# Editing a minibinder against diadenosine hexaphosphate hydrolase

The target is diadenosine hexaphosphate hydrolase from Bacillota.

Target sequence: MLVRNCAGGVVFSGEKVFLLKNEKDEWVLPKGVLKNGDYPDEVALRRVREETGIQAEIISTAGNTNYEFFSVTRQRPVCNKITWYIMKSLDDKFEINKDENFTDGGYFTIEEALQKITYSQDRSLINCSYSKYCEVENSDAVGF

Starting binder: DKEELERVMDLLLFTEEEKEQVRKNIDKTPHSLEPTPDGFLEIKIPYPFGGRFFSLDLFFKIN

The two are predicted to dock like this:
């Protein structure tokens, strides 16, 4: 079985989360594949910047999503393993990287994002990540 | 424990269709719902759906 290790970010700004739309008309989260010697957190931050133009900071781990499928093109089983980080952006600036074949993107309210996101694993991830993001943000706001 | 699994699937925002796939396969596959010392729940729920096999390894705040 071919294993592809990936890393990505769930990027929040205020009460909104960033989504990308790919050439298949799927709403997805920014991520990239790890290569030899890569660290997951560094790849996640780099791919967020490259795909969305966002400079973000990691505030926590979000978890992992994994899925297995049979690749007809490769004629073998493939397992994608994605490490996710909860990220915060300090401003609303972004620029969708159309050279990476993304056709749309932006910040959406959580309600909008949960309805737009294409894959159920990503929906679960957004909901869980927002809860943890709110805990961190609320602790900073209330803790004085 | 079946009640805890149902609660977790609700927290994960699973559709009823996804829940049925989990219920059908939960006794056939390794899975876990383990509390952590810091008050989160570590879950591993493998299930088939849409011609693929999925696994979620997430952490939740337990209320």
């Amino acid at each position: 079985m071919l294993v592809r290790n990936c890393a990505g970010g769930v990027v929040f700004s205020g009460e909104k989360v960033f989504l990308l739309k790919n050439e298949k008309d799927e709403w997805v989260l920014p991520k990239g594949v790890l290569k030899n010697g890569d660290y997951p957190d560094e790849v996640a931050l780099r791919r967020v910047r490259e795909e969305t133009g966002i400079q973000a900071e990691i505030i926590s781990t979000a978890g992992n999503t994994n899925y297995e499928f049979f690749s007809v093109t490769r004629q073998r089983p493939v397992c994608n393993k994605i490490t996710w980080y909860i990220m915060k952006s300090l401003d609303d600036k972004f620029e969708i990287n159309k050279d990476e074949n993304f056709t749309d993107g932006g910040y959406f309210t959580i309600e909008e994002a949960l309805q737009k996101i294409t894959y159920s694993q990503d929906r679960s991830l957004i909901n869980c990540s927002y809860s943890k993001y709110c805990e961190v943000e609320n602790s900073d706001a209330v803790g004085f | 424990d079946k009640e805890e699994l149902e609660r977790v699937m609700d927290l994960l925002l699973f559709t009823e269709e996804e829940k049925e796939q989990v219920r059908k396969n939960i006794d056939k596959t390794p899975h876990s719902l383990e509390p952590t010392p810091d008050g989160f729940l570590e879950i591993k729920i493998p299930y088939p759906f849409g011609g693929r096999f999925f696994s979620l390894d997430l952490f939740f705040k337990i209320n």

Every structure and binding outcome here is a computed prediction, not a measurement.

## Trial 1: L13->P/F40->E/F54->S

The starting binder has no reliably modelled position on the target, so the contacts of its loop residue L13 and strand residues F40 and F54 are unknown. If we introduce L13->P/F40->E/F54->S, what we see is looser predicted binding. Losing three hydrophobic side chains may leave less surface to bury.

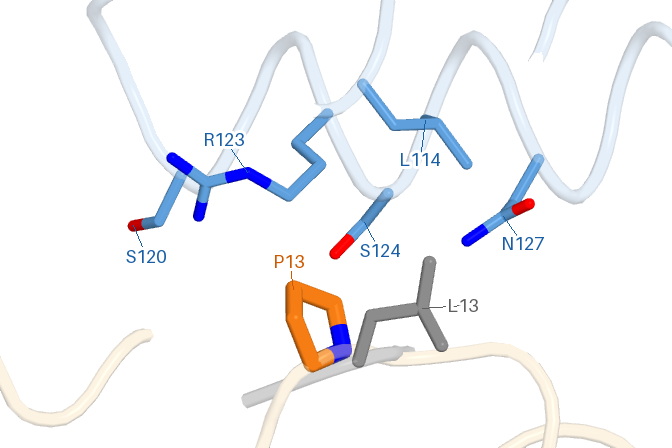
L13->P near target L114, R123 and N127, with the old side chain gray, the new one orange and target residues blue. These views use one predicted model apiece and draw its polar contacts as dashes; only those that persist from model to model count as bonds in the text.

## Trial 2: R52->K/L56->M/D57->E

These positions lie in the binder's third strand, with no known contacts. If R52->K/L56->M/D57->E is introduced, binding is predicted to improve, and this design becomes the current lead.

K52 forms a salt bridge with target E68, and M56 rests against target Q121 and S124. E57 pairs backbone to backbone with target N64 and also hydrogen-bonds to it through its side chain. Methionine's flexibility and glutamate's longer reach may help the strand settle, although no edit is isolated.

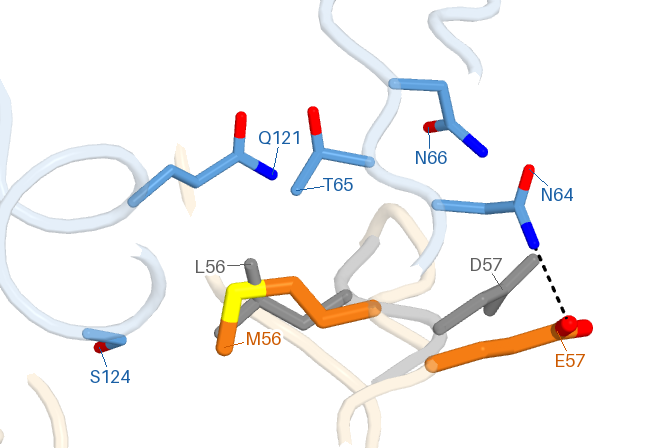
L56->M/D57->E beside target N64, Q121 and S124.

## Trial 3: K52->R/M56->L/E57->D/F60->K

This trial reverses those three edits and replaces F60, which lies against target helix residues C128 and S131. In predicted binding, K52->R/M56->L/E57->D/F60->K is a large step backward from the current lead. The binder no longer docks convincingly, and undoing the previous gain probably explains part of the loss.

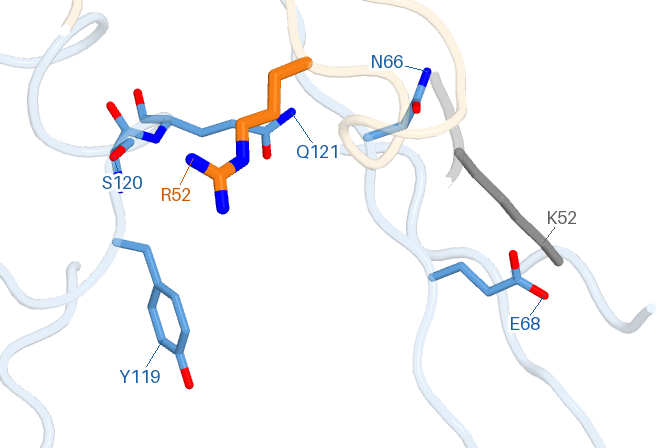
K52->R overlaid on the earlier pose, near target N66 and E68.

## Trial 4: L12->A/L13->V/E57->S

L12, in the binder's first helix, touches target S124. L13 nestles among target L114, R123 and N127, while E57 bonds to target N64. L12->A/L13->V/E57->S yields a binder predicted to grip far less firmly than the current lead. All three side chains shorten and may fall short of their partners.

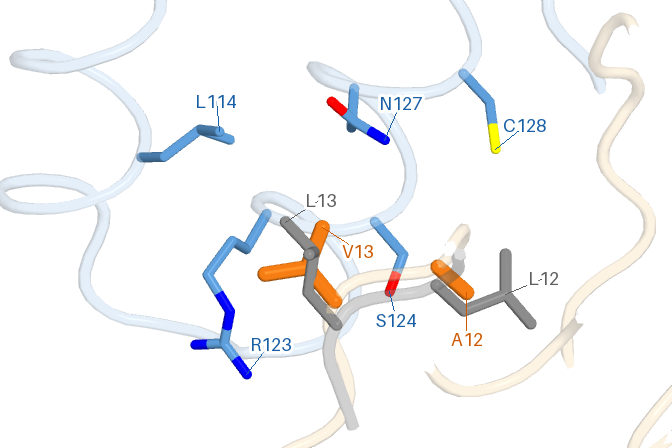
L12->A/L13->V near target L114, R123, S124 and N127.

## Trial 5: Q21->E/V22->I/F54->K

Q21 and V22, in the binder's second helix, make no lasting target contact, whereas F54 lies on target Y67 and E68. If we introduce Q21->E/V22->I/F54->K, modelled binding loosens. Without a dependable complex, we cannot separate the effect of losing the ring from that of altering the helix.

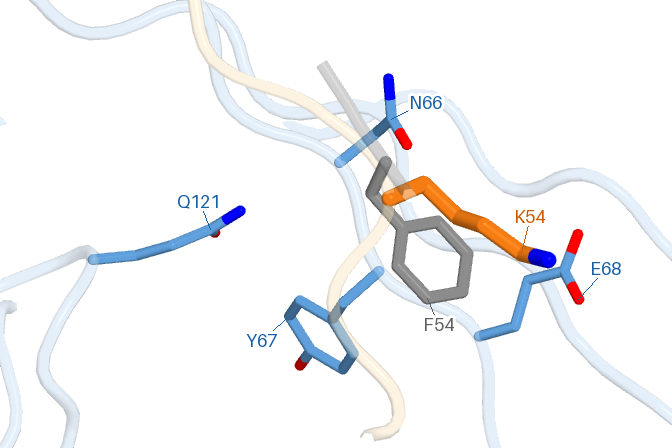
F54->K beside target Y67, E68 and Q121.

## Trial 6: F54->K/E57->D/F60->K

Along the third strand, F54 meets target Y67 and E68, E57 meets target N64, and F60 meets target C128 and S131. If F54->K/E57->D/F60->K is introduced, binding is expected to weaken sharply. Aspartate keeps the charge of glutamate but loses reach, which may matter, though the lysines could also contribute in this setting.

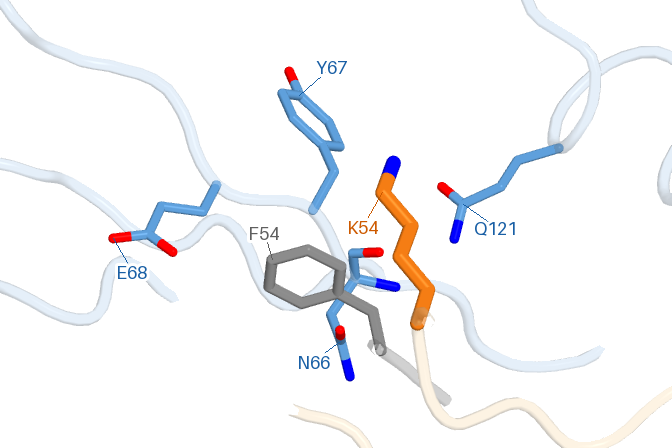
F54->K overlaid on the earlier pose, near target Y67 and E68.

## Trial 7: L13->V/T15->G/F59->Y

L13 sits against target L114, R123 and N127. Its loop neighbor T15 only grazes target R123, and F59 brushes target A62, C128 and K132. In computed binding, L13->V/T15->G/F59->Y is a step backward from the current lead. Valine may fill the leucine's site poorly, and glycine may make the loop too mobile.

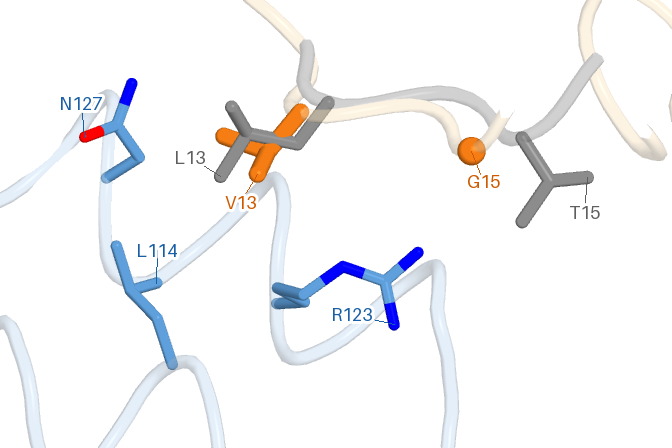
L13->V/T15->G near target L114, R123 and N127.

## Trial 8: K52->R/F54->K/E57->D/F60->K

K52, F54 and E57 hold the target strand at E68, Y67 and N64, while F60 touches the target helix. K52->R/F54->K/E57->D/F60->K yields a binder modelled to grip far less firmly than the current lead. This is trial 6 plus arginine at position 52, so arginine does not rescue that combination.

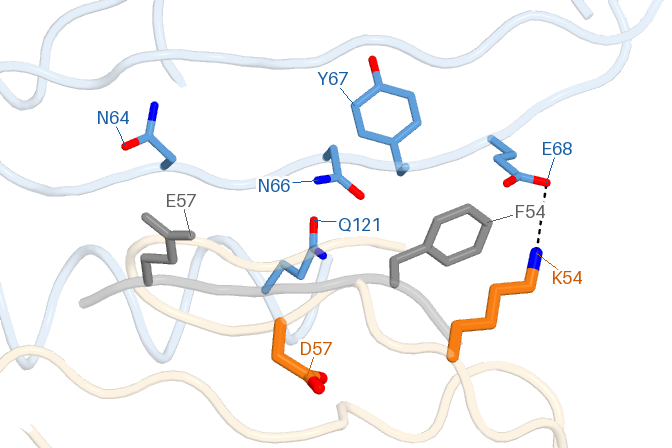
F54->K/E57->D beside target N64, Y67 and E68.

## Trial 9: F40->E/Y47->L/F60->N

In the binder's second strand, F40 leans on target K132 and E135, and Y47 on target S120 and Q121. F60 covers target C128 and S131. If we introduce F40->E/Y47->L/F60->N, we see much looser predicted binding. Three rings facing the helix vanish together, and E40 may be repelled by target E135.

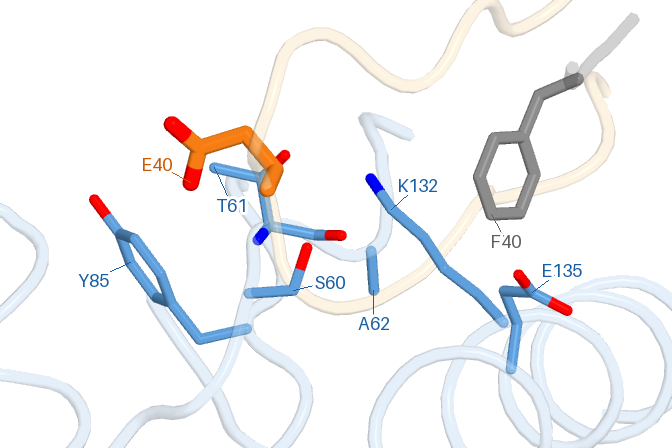
F40->E overlaid on the earlier pose, near target K132 and E135.

## Trial 10: F54->Y/M56->L/E57->D

F54 contacts target Y67 and E68, M56 contacts target Q121 and S124, and E57 bonds to target N64. If F54->Y/M56->L/E57->D is introduced, predicted binding weakens greatly. As in trial 3, branched leucine and short aspartate return together and may fit less well. The tyrosine's own effect is unknown.

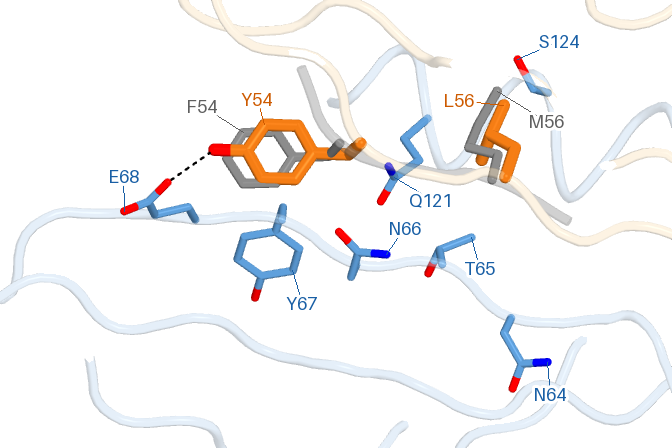
F54->Y/M56->L near target Y67, E68, Q121 and S124.

## Trial 11: L13->V/L58->F/F59->L

L13 occupies its site by target L114. In the third strand, L58 fits against target S124, L125 and C128, while F59 makes only glancing contact. In modelled binding, L13->V/L58->F/F59->L is a step down from the current lead. Valine may leave a gap at one site while phenylalanine crowds the other.

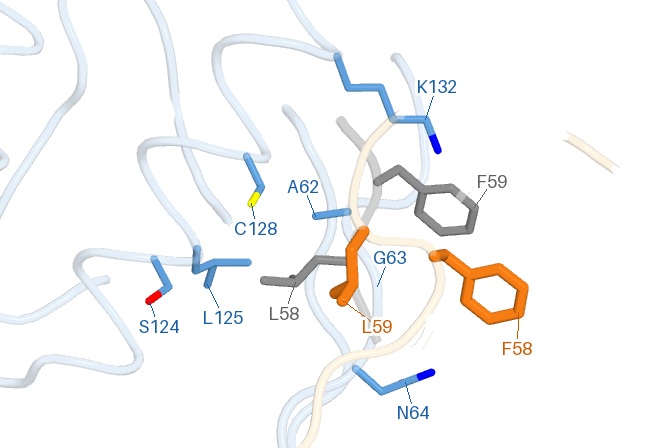
L58->F/F59->L near target A62, L125 and C128.

## Trial 12: L12->T/F54->Y/S55->Q/F60->P

L12 and F60 touch the target helix, and F54 the target strand. S55 hydrogen-bonds to target N66 through both backbone and side chain. L12->T/F54->Y/S55->Q/F60->P yields a binder expected to grip far less firmly than the current lead. Proline lacks a backbone NH and may disrupt the strand, while threonine suits a helix less well than leucine.

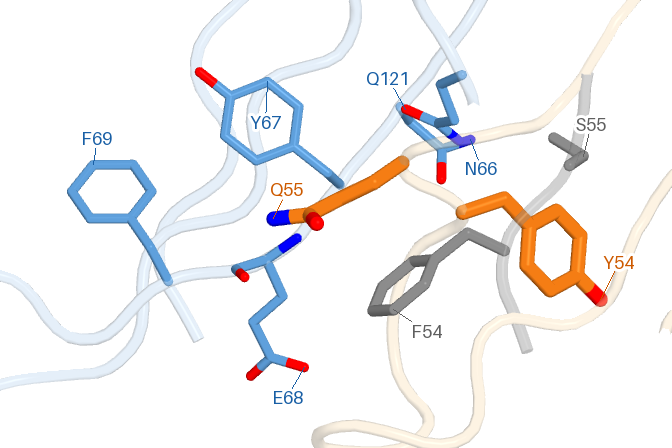
F54->Y/S55->Q overlaid on the earlier pose, near target N66, Y67 and E68.

## Trial 13: L12->Y/E18->N/M56->H

L12 and M56 both touch target S124, and E18, in the second helix, hydrogen-bonds to target S120. If we introduce L12->Y/E18->N/M56->H, computed binding becomes much looser. Two rigid rings may crowd the target helix, and the shorter asparagine may miss the serine.

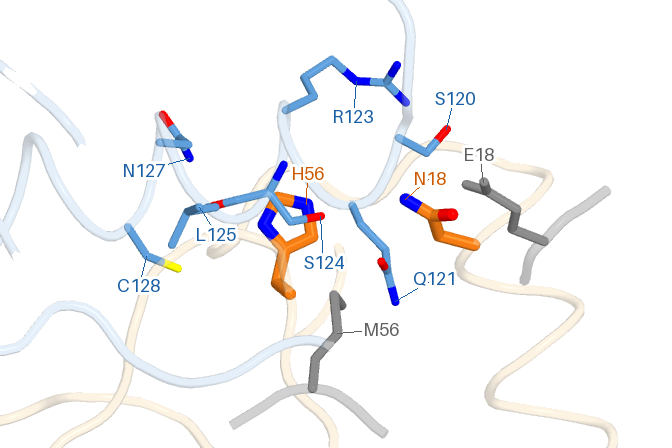
E18->N/M56->H overlaid on the earlier pose, near target S120, Q121 and S124.

## Trial 14: L13->Q/E18->Y/K61->N

L13 touches target L114, E18 bonds to target S120, and K61, in the third strand, forms a salt bridge with target E135. If L13->Q/E18->Y/K61->N is introduced, binding is predicted to weaken severely. Neutral asparagine cannot keep the salt bridge, and polar glutamine is probably a poor partner for the target's leucine.

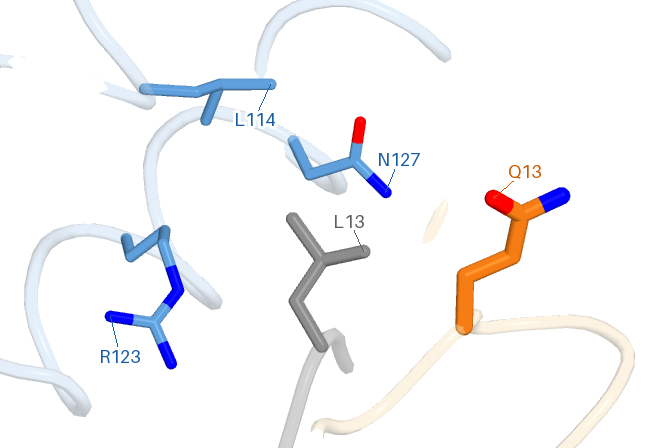
L13->Q overlaid on the earlier pose, near target L114, R123 and N127.

## Trial 15: F40->V/S55->F/F60->M/K61->H

F40, F60 and K61 cover the target helix from C128 to E135, while S55 bonds to target N66. In predicted binding, F40->V/S55->F/F60->M/K61->H is a major step backward from the current lead. Plausible costs include serine's lost hydroxyl and the exchange of lysine for a mostly uncharged histidine.

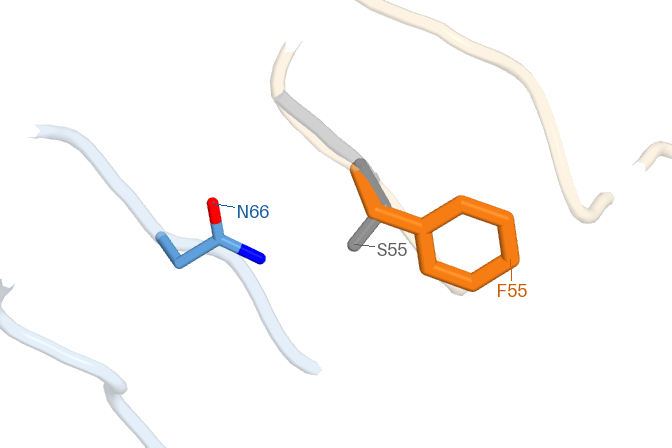
S55->F beside target N66.

## Trial 16: L13->G/K28->F/L58->F/F60->L

L13 rests by target L114, L58 and F60 share target C128, and loop residue K28 has no persistent target partner. L13->G/K28->F/L58->F/F60->L yields a binder predicted to hold far less firmly than the current lead. Glycine removes the loop's packing side chain, and a ring at position 58 may again be too bulky.

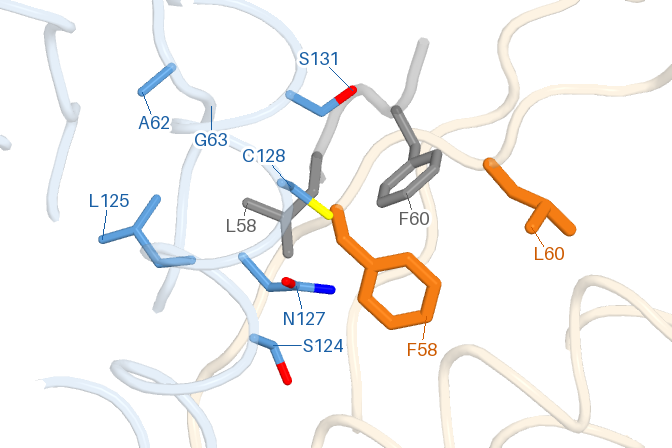
L58->F/F60->L overlaid on the earlier pose, near target L125, C128 and S131.

## Trial 17: E18->S/Y47->S/L58->W

E18 and Y47 both reach target S120, and L58 lies against target S124, L125 and C128. If we introduce E18->S/Y47->S/L58->W, we see far looser modelled binding. Tryptophan may overfill the leucine's space, and serine at position 18 may be too short to keep the hydrogen bond.

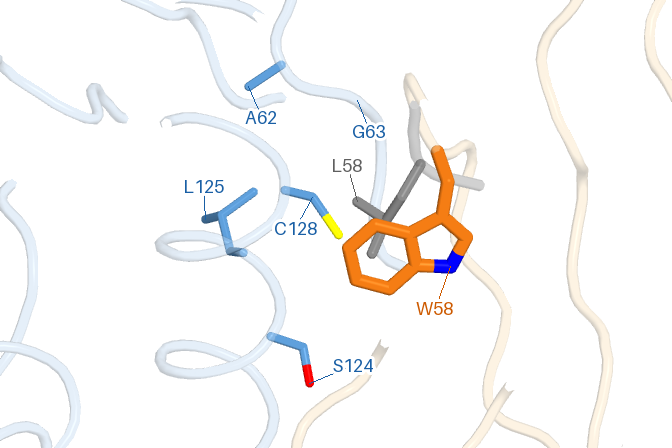
L58->W near target S124, L125 and C128.

## Trial 18: V22->I/E42->K/P48->L

V22 sits in the binder's second helix, and E42 and P48 in its second strand. None touches the target consistently. If V22->I/E42->K/P48->L is introduced, predicted binding improves greatly, and this design replaces that of trial 2 as the current lead.

The new residues make no lasting target contact either, but the interface shifts. Binder F53 gains backbone pairing with target E68, while F54 and the backbone of S55 now engage target Q121. Y47 leaves target S120 and Q121, and L13 stops packing against target R123. The contacts do not show why this happens. Perhaps removing proline or improving internal packing aligns the binder's sheet better, but no single edit can take the credit.

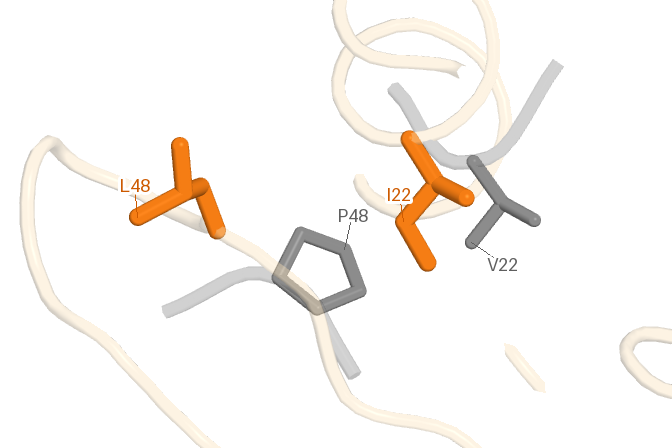
V22->I/P48->L, with no target residue close enough to draw.

## Trial 19: V8->I/K52->R/F54->K/F60->K

V8, in the first helix, has no regular target contact, and K52 now only grazes target E68. F54 lies on target Y67 and Q121, and F60 on target C128 and S131. In predicted binding, V8->I/K52->R/F54->K/F60->K is an improvement over the current lead, and the edits are kept.

R52 rests against target F69, K54 retains target Y67 and Q121, and K60 retains target C128. I8 stays off the interface. Lysine's hydrocarbon stem can apparently stand in for a ring here. The same three strand edits were part of a large loss in trial 8, but this design keeps E57, adds I8 and inherits the edits of trial 18. Any of these could explain the difference.

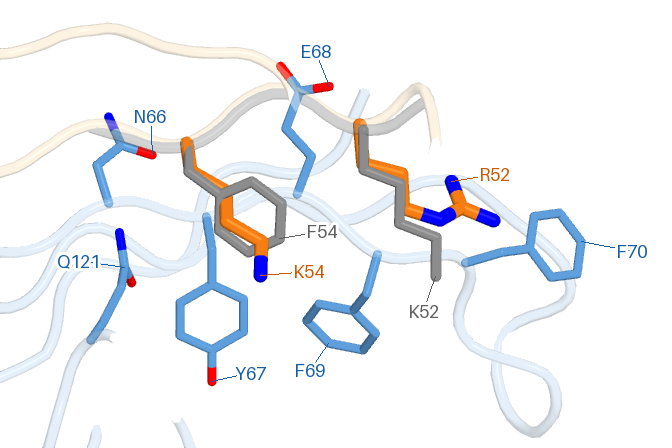
K52->R/F54->K beside target Y67, F69 and Q121.

## The resulting design

The design from trial 19 is the best overall and is predicted to bind far better than the start. It carries V8->I/V22->I/E42->K/P48->L/F54->K/L56->M/D57->E/F60->K, with position 52 back at its original arginine.

Final binder: DKEELERIMDLLLFTEEEKEQIRKNIDKTPHSLEPTPDGFLKIKIPYLFGGRFKSMELFKKIN

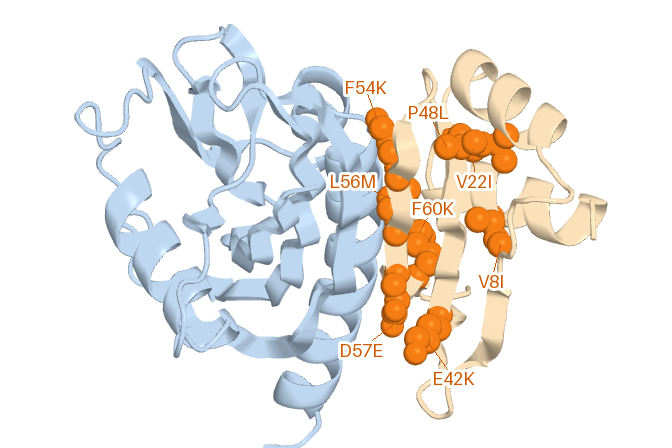
The whole complex, with the target pale blue, the binder pale orange and side chains that differ from the start as orange spheres.

## What this target wants from a binder

The predictions favor a binder strand that pairs with the target's strand while laying side chains against the neighboring helix. Binder F53, S55 and E57 pair through their backbones with target E68, N66 and N64. Small, polar serine is favored at 55, flexible methionine at 56, glutamate at 57 and leucine at 58. Every trial that shortens E57 fares much worse, although its side-chain hydrogen bond is absent from the final model.

Along the target helix, the models favor leucines at binder positions 12 and 13, glutamate at 18 for target S120, phenylalanine at 40 against target K132 and E135, and a positive lysine at 61 for target E135. Long, basic side chains suit positions 52, 54 and 60 in the final design, and edits outside the interface can help considerably.

The predictions argue against smaller or polar residues at 13, aromatic rings at 58, proline in the pairing strand and loss of the charge at 61. Since the edits come in groups, each of these preferences remains an inference.